Mutations in a nanobody modeled against a Coprobacillaceae DtxR-type protein

A leucine on a helix rich in acidic residues marked the site studied here, on an HTH dtxR-type domain-containing protein from Coprobacillaceae. The sequence used may represent only one domain of that protein. All structures and effects on binding were computed, and none was tested by experiment.

Target sequence: MNHEPIKMHQSSEDYLEAILMITKEKGTCRSVDVANKLGFRKSSVSVAMAKLAAEGFIEKKDSGELFLTEKGLAISTDILERHEFFMNWLMDMGVEESVAYEDACCMEHAMSADSFRKIKEFVKGK

Starting nanobody (VHH) sequence: QVQLQESGGGLVQPGGSLRLSCAASGTGSLTDVMGWYRQAPGKERELVASIIFGRNIYYAESVEGRFTISRDNVKNTLYLQMNSLKPEDTAMYYCRDFLTKSWGQGTQVTVSS

Folding the sequences together gives this model.
Amino acid sequence: MNHEPIKMHQSSEDYLEAILMITKEKGTCRSVDVANKLGFRKSSVSVAMAKLAAEGFIEKKDSGELFLTEKGLAISTDILERHEFFMNWLMDMGVEESVAYEDACCMEHAMSADSFRKIKEFVKGK
Amino acid sequence: QVQLQESGGGLVQPGGSLRLSCAASGTGSLTDVMGWYRQAPGKERELVASIIFGRNIYYAESVEGRFTISRDNVKNTLYLQMNSLKPEDTAMYYCRDFLTKSWGQGTQVTVSS
Repeated sequence: MNHEPIKMHQSSEDYLEAILMITKEKGTCRSVDVANKLGFRKSSVSVAMAKLAAEGFIEKKDSGELFLTEKGLAISTDILERHEFFMNWLMDMGVEESVAYEDACCMEHAMSADSFRKIKEFVKGK
Repeated sequence: QVQLQESGGGLVQPGGSLRLSCAASGTGSLTDVMGWYRQAPGKERELVASIIFGRNIYYAESVEGRFTISRDNVKNTLYLQMNSLKPEDTAMYYCRDFLTKSWGQGTQVTVSS
């Protein structure tokens, strides 16, 4: 099976969204969970988590658990909104679910917040 | 879009307790990513507590151990139980739905003797 890492999608937004989704799925989130979900090496994810923590997007508790700060929640929920919008739009057009998921993942970080807002307004029949 | 309404604020003496409620109205329901904010006079609005998917709970350090966020999925209501209230907890308290980006109109909590 050719499942390549989503290296080109490893922006801070992808990590924050992953933390949110892992928390939904498991109730907790650790760096290893992020590495497993995104298909990245543990060392790379560890460096990324340290950077996100230093920038104020997450906190790492003494237990090793990752929590989204207010800044992290703002970003991750924005990205989740984009993901769901594009996924639903693609599926409404007849795109198969697994393909729509992968394409939505690519689309969700490709544009500014202003551009997304305008696309959303246009599609809703402004 | 979900409309949020807070209730349960009021005047209470130091050391007292209040329970705030936040409910969705209309045909909507609260999402799984909710929080409580507060804004004291002359200060910026700050996150007090959040609950993500019913499991991941955050508290601001100033309220940890005194406040408890919870959600009743049957009543579709978010709660903030506030114990051991202090004058510095005086603020307008707001419910926030992070997924819909909705705010409530706020409920005033005043802690004074």

Residues were numbered sequentially along each chain, not by an antibody scheme. In the starting model, the binder's CDR2 laid I52 against target L73, F53 against target L20 and K24, R55 against target G27, and N56 against target T23 and F67. In CDR3, F98 touched target L73 and T77, L99 touched target T77, and K101 formed a salt bridge with target D78. Framework residues Y37 and L47 met target E70, the tyrosine through a hydrogen bond. Each design carried one mutation and was compared with its parent, the best design up to that point.

(1) T to S at position 31 was expected to leave binding about unchanged. This CDR1 residue made no lasting contact with the target in either form, so the missing methyl group probably mattered little. Elsewhere, binder F53 gained a contact with target T23 and binder Y58 with target F67, without evident benefit. The starting design remained the parent.

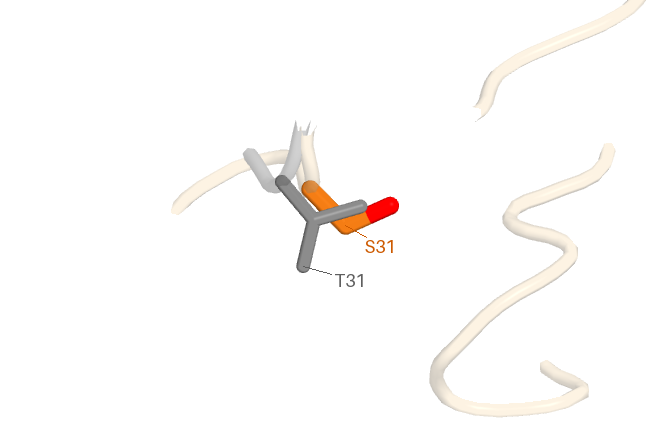
T to S at binder position 31, with no target residue near enough to draw; close-ups show the old side chain in gray, the new one in orange and target residues in blue. Here and below, any dashes link polar atoms that lie close in one sampled model; the description keeps to bonds found in a majority of the models.

(2) I to S at position 52 was predicted to be strongly unfavorable. In the parent, this CDR2 isoleucine rested on target L73, whereas the variant could not be placed reliably on the target. Serine is short and polar, and it presumably left uncovered a hydrophobic surface that isoleucine had shielded from water. The mutation was discarded.

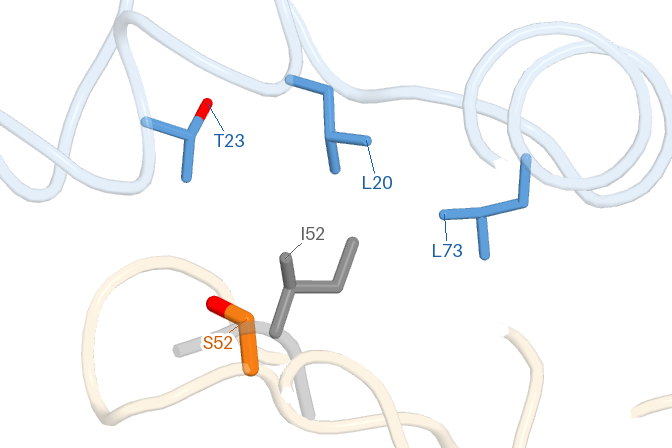
I to S at binder position 52, with the variant laid onto the parent's pose beside target L20, T23 and L73.

(3) With V to F at position 33, modeled engagement with the target weakened. The CDR1 valine had only grazed target L73 and T77. A larger hydrophobic side chain can tighten such a loose contact, but the phenylalanine variant yielded no dependable arrangement of the complex. The rigid ring may have been too bulky for the available space, and valine was retained.

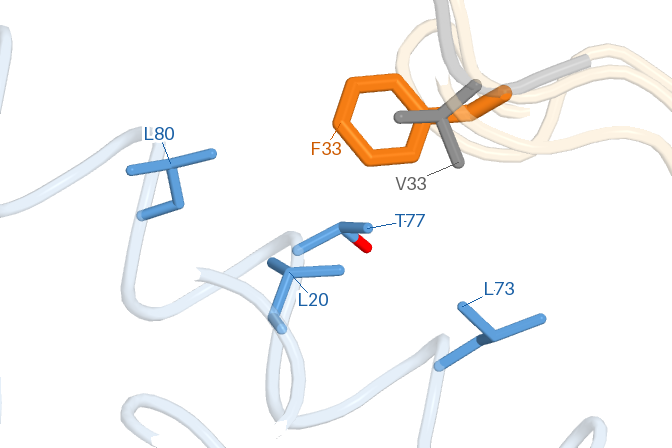
V to F at binder position 33, near target L20, L73, T77 and L80.

(4) Against the parent, the design with I to D at position 52 lost on predicted affinity. The isoleucine's contact with target L73 gave way to an uncertain binding geometry. Burying a carboxylate against a leucine costs hydration and offers no charge partner in return, which again suggested a need for a nonpolar side chain. The parent was kept.

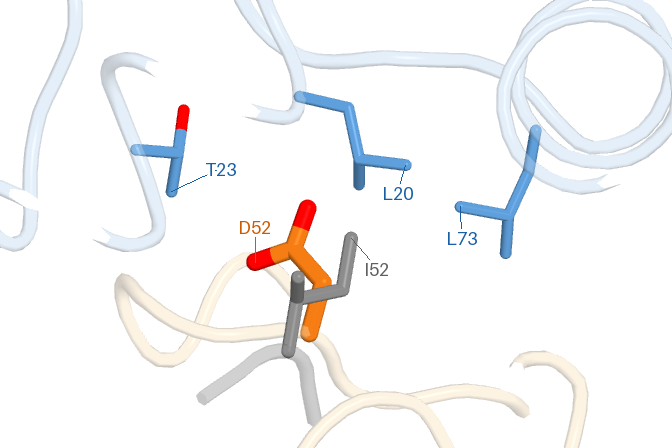
I to D at binder position 52, near target L20, T23 and L73.

(5) Upon mutation of I to H at position 57, the complex was predicted to form about as readily. Both side chains merely brushed target F67, so this CDR2 position seemed too peripheral for the change in polarity to matter. Binder I52 picked up a contact with target L20, but the design did not displace the parent.

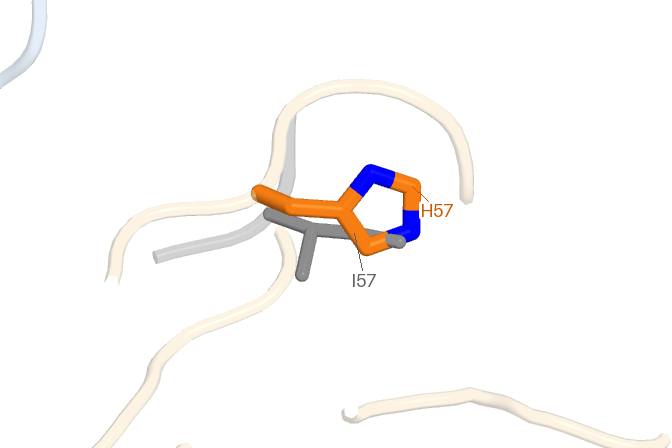
I to H at binder position 57, with no target residue close enough to be drawn.

(6) There was reason to expect that I to T at position 52 made binding much weaker. No trustworthy pose emerged to replace the one in which isoleucine met target L73. Threonine shares isoleucine's branching at the beta carbon but is shorter and bears a hydroxyl, so branching alone was apparently insufficient without the hydrophobic bulk. Isoleucine stayed.

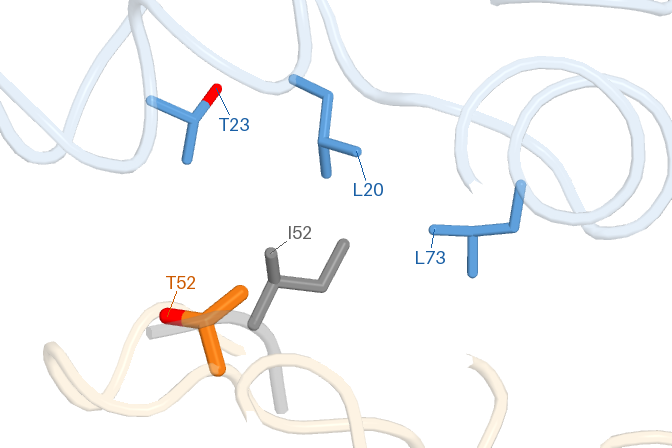
I to T at binder position 52, with the variant superposed on the parent's pose near target L20, T23 and L73.

(7) Y to N at position 58 was expected to strengthen binding. The CDR2 tyrosine had made only glancing contact with target E59. Asparagine instead hydrogen-bonded to target K61 and lay against target F67, both on strands, while binder F53 added a contact with target T23. The compact amide, whose oxygen can accept a hydrogen bond from lysine, seemed to fit this partly polar surface better than the long ring. This design became the parent.

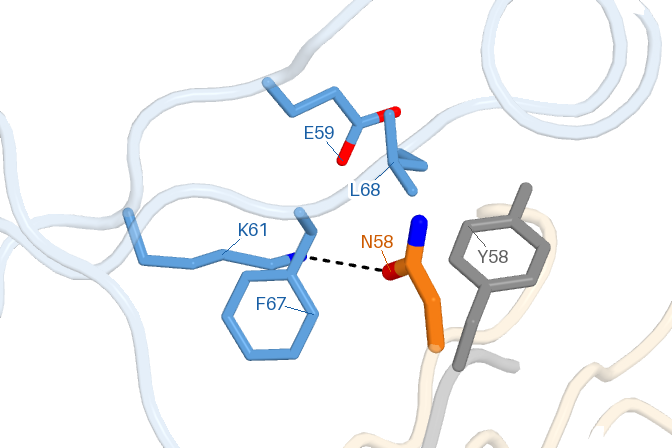
Y to N at binder position 58, near target E59, K61, F67 and L68.

(8) F to L at position 98 was computed to be highly unfavorable. In the new parent, this CDR3 phenylalanine sat on target L73, and the leucine variant had no well-defined position on the target. Since leucine is also hydrophobic, the result suggested that the size or flat shape of the ring mattered too. The mutation was not carried forward.

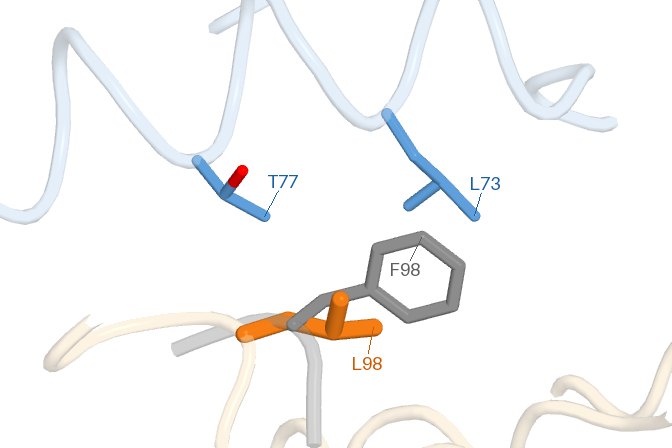
F to L at binder position 98, near target L73 and T77.

(9) With F to K at position 98, predicted engagement with the target fell sharply. The model could not settle on a complex once the ring against target L73 was gone. Although the same target helix carried acidic residues, a flexible, charged side chain was probably a poor cover for the leucine itself. Phenylalanine was retained.

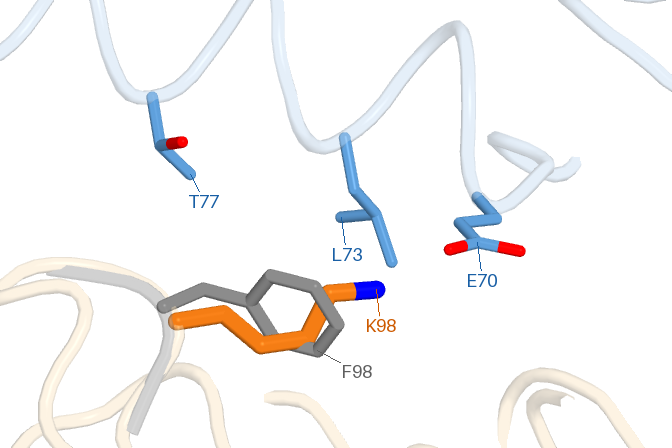
F to K at binder position 98, with the variant overlaid on the parent's pose beside target E70, L73 and T77.

(10) Compared with the parent, the design with I to K at position 52 lost heavily on predicted affinity. By this stage I52 touched both T23 and L73 of the target, while the lysine variant gave no reliable placement. Lysine offered a long hydrocarbon stem, but its charged tip was presumably as ill suited here as the earlier polar groups. The parent was unchanged.

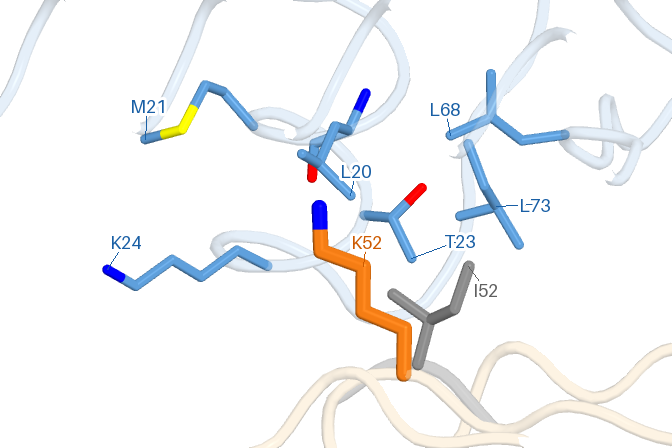
I to K at binder position 52, with the variant set on the parent's pose among target L20, M21, T23, K24, L68 and L73.

(11) Upon mutation of F to Q at position 98, the complex was predicted to form far less readily. The parent's ring had covered target L73, and with glutamine the orientation of the binder was left in doubt. A neutral amide avoided lysine's charge but still lacked a broad nonpolar face, which may explain the similar outcome. The design was set aside.

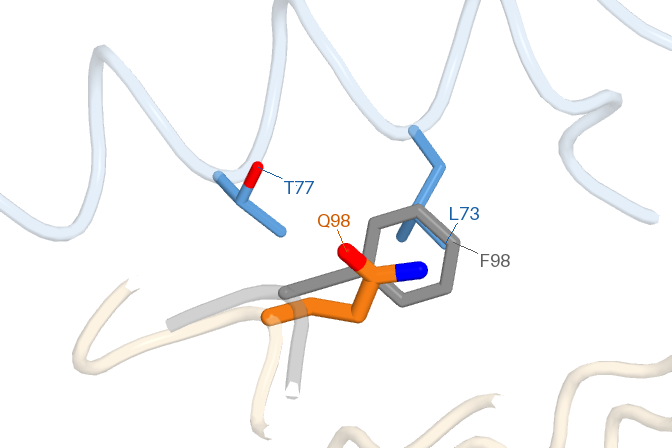
F to Q at binder position 98, near target L73 and T77.

(12) The calculations indicated that F to Y at position 98 made binding much weaker. Tyrosine preserved the kind of ring that had contacted target L73, yet no credible complex was obtained. The added hydroxyl may have lacked room or a hydrogen-bond partner, although no contacts were available to confirm this. Taken together, the substitutions pointed to a need for an unmodified phenyl ring, and F98 was kept.

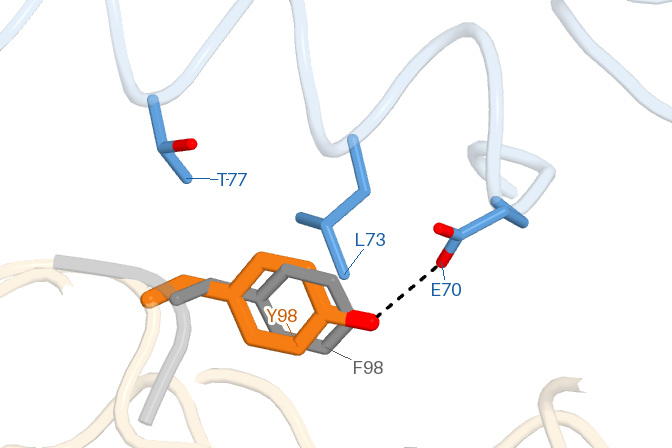
F to Y at binder position 98, near target E70, L73 and T77.

(13) I to L at position 52 was expected to strengthen binding. Leucine contacted target T23 and L73, just as isoleucine had. The new interactions arose nearby, where binder R55 hydrogen-bonded to the backbone of target K24 and E25, and binder N56 to the backbone of target G27. Unlike the polar and charged replacements, leucine conserved hydrophobic volume, and its different branching may have let CDR2 settle against the end of the target helix. This design, which also carried N58, became the parent.

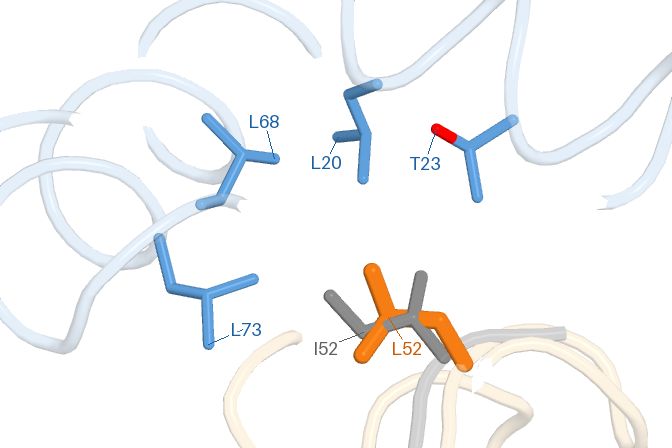
I to L at binder position 52, near target L20, T23, L68 and L73.

(14) N to Q at position 56 had little predicted effect. Both amides lay against target T23 and F67. The longer glutamine gave up the hydrogen bond to the backbone of target G27 and bonded instead to target E65 and the backbone of target L66. The exchange appeared roughly even, and asparagine was kept at this CDR2 position.

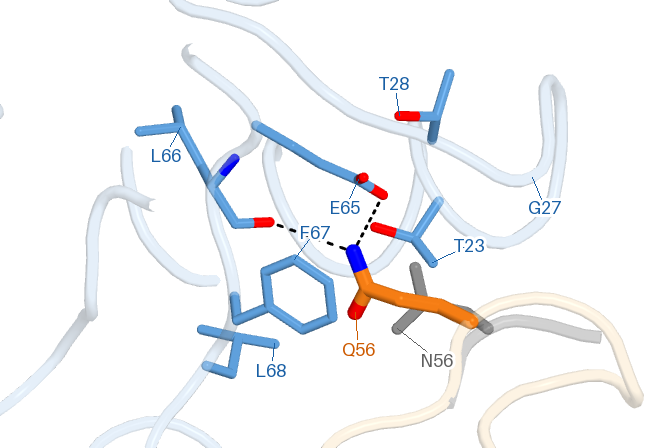
N to Q at binder position 56, near target T23, G27, T28, E65, L66, F67 and L68.

(15) With L to V at position 99, modeled engagement with the target declined. The CDR3 leucine had pressed against target T77, which valine scarcely reached. As both residues are nonpolar, the loss most plausibly reflected the shorter side chain. The parent was retained.

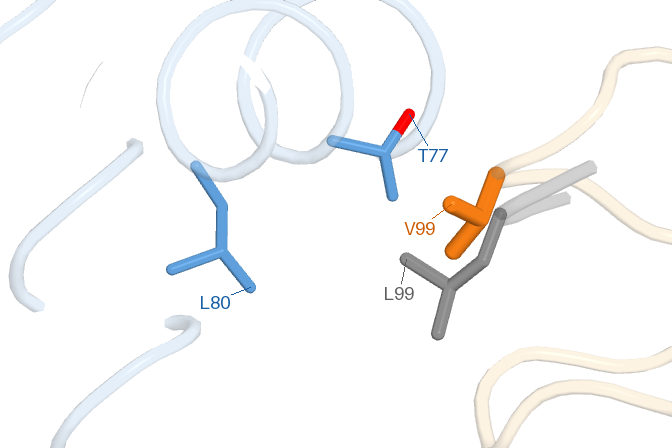
L to V at binder position 99, near target T77 and L80.

(16) Against the parent, the design with M to L at position 34 won on predicted affinity. Neither residue kept up any contact with the target, so direct contacts did not explain the gain. The adjacent binder V33, however, now packed against target T77. This CDR1 position usually faces the nanobody core, and leucine may have shifted or steadied the loop from within. The design became the parent, carrying L52 and N58 forward.

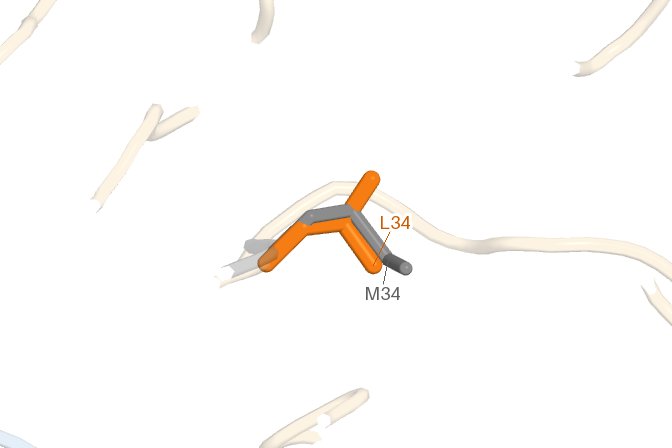
M to L at binder position 34, with no target residue within drawing range.

(17) Upon mutation of F to D at position 53, the complex was predicted to form much less readily. The CDR2 phenylalanine had spanned target L20, T23 and K24, whereas aspartate reached only K24 and formed no salt bridge with it. The ring had probably been covering nonpolar surface, including the lysine's stem, that a small carboxylate could not. The mutation was discarded.

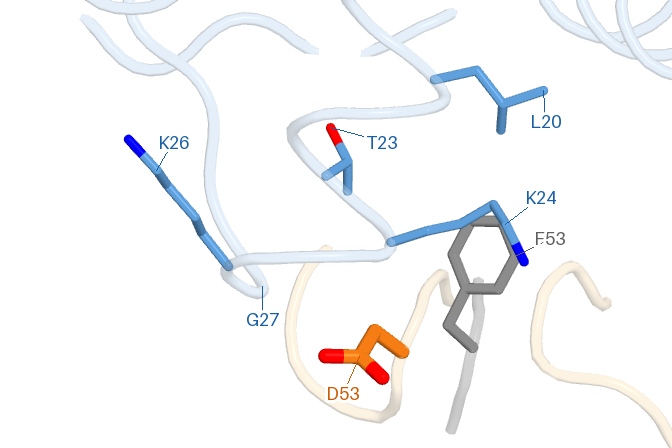
F to D at binder position 53, near target L20, T23, K24, K26 and G27.

The best design overall was design 16, which combined Y to N at position 58, I to L at position 52 and M to L at position 34. It was predicted to bind far better than the starting nanobody, although its modeled interface was only moderately certain.

Final sequence: QVQLQESGGGLVQPGGSLRLSCAASGTGSLTDVLGWYRQAPGKERELVASILFGRNINYAESVEGRFTISRDNVKNTLYLQMNSLKPEDTAMYYCRDFLTKSWGQGTQVTVSS

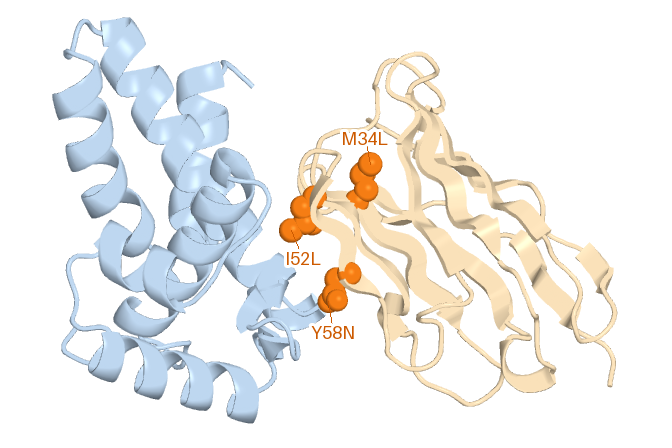
The final complex, with the target in pale blue, the binder in pale orange and the side chains that differ from the start as orange spheres.

The predictions favored a binder that covered target L20, T23, L73 and T77 with closely fitted nonpolar side chains. Position 52 called for an aliphatic residue, with leucine ahead of isoleucine, and position 98 for phenylalanine, which neither leucine nor tyrosine could replace. Phenylalanine was also preferred at 53, the reach of leucine at 99, and the compact valine at 33, supported by leucine at 34.

Around this patch, the models favored small amides: asparagine at binder position 58 for target K61 and F67, and either asparagine or glutamine at 56. In the final model, binder R55 also bonded to the backbone of target K24 and E25, binder Y37 and L47 met target E70, and binder K101 paired with target D78 and E81, although these positions were never varied. Binder positions 31 and 57 tolerated the changes tried. The predictions argued against polar or charged side chains at 52 and 98, aspartate at 53, a bulky ring at 33 and a shorter side chain at 99.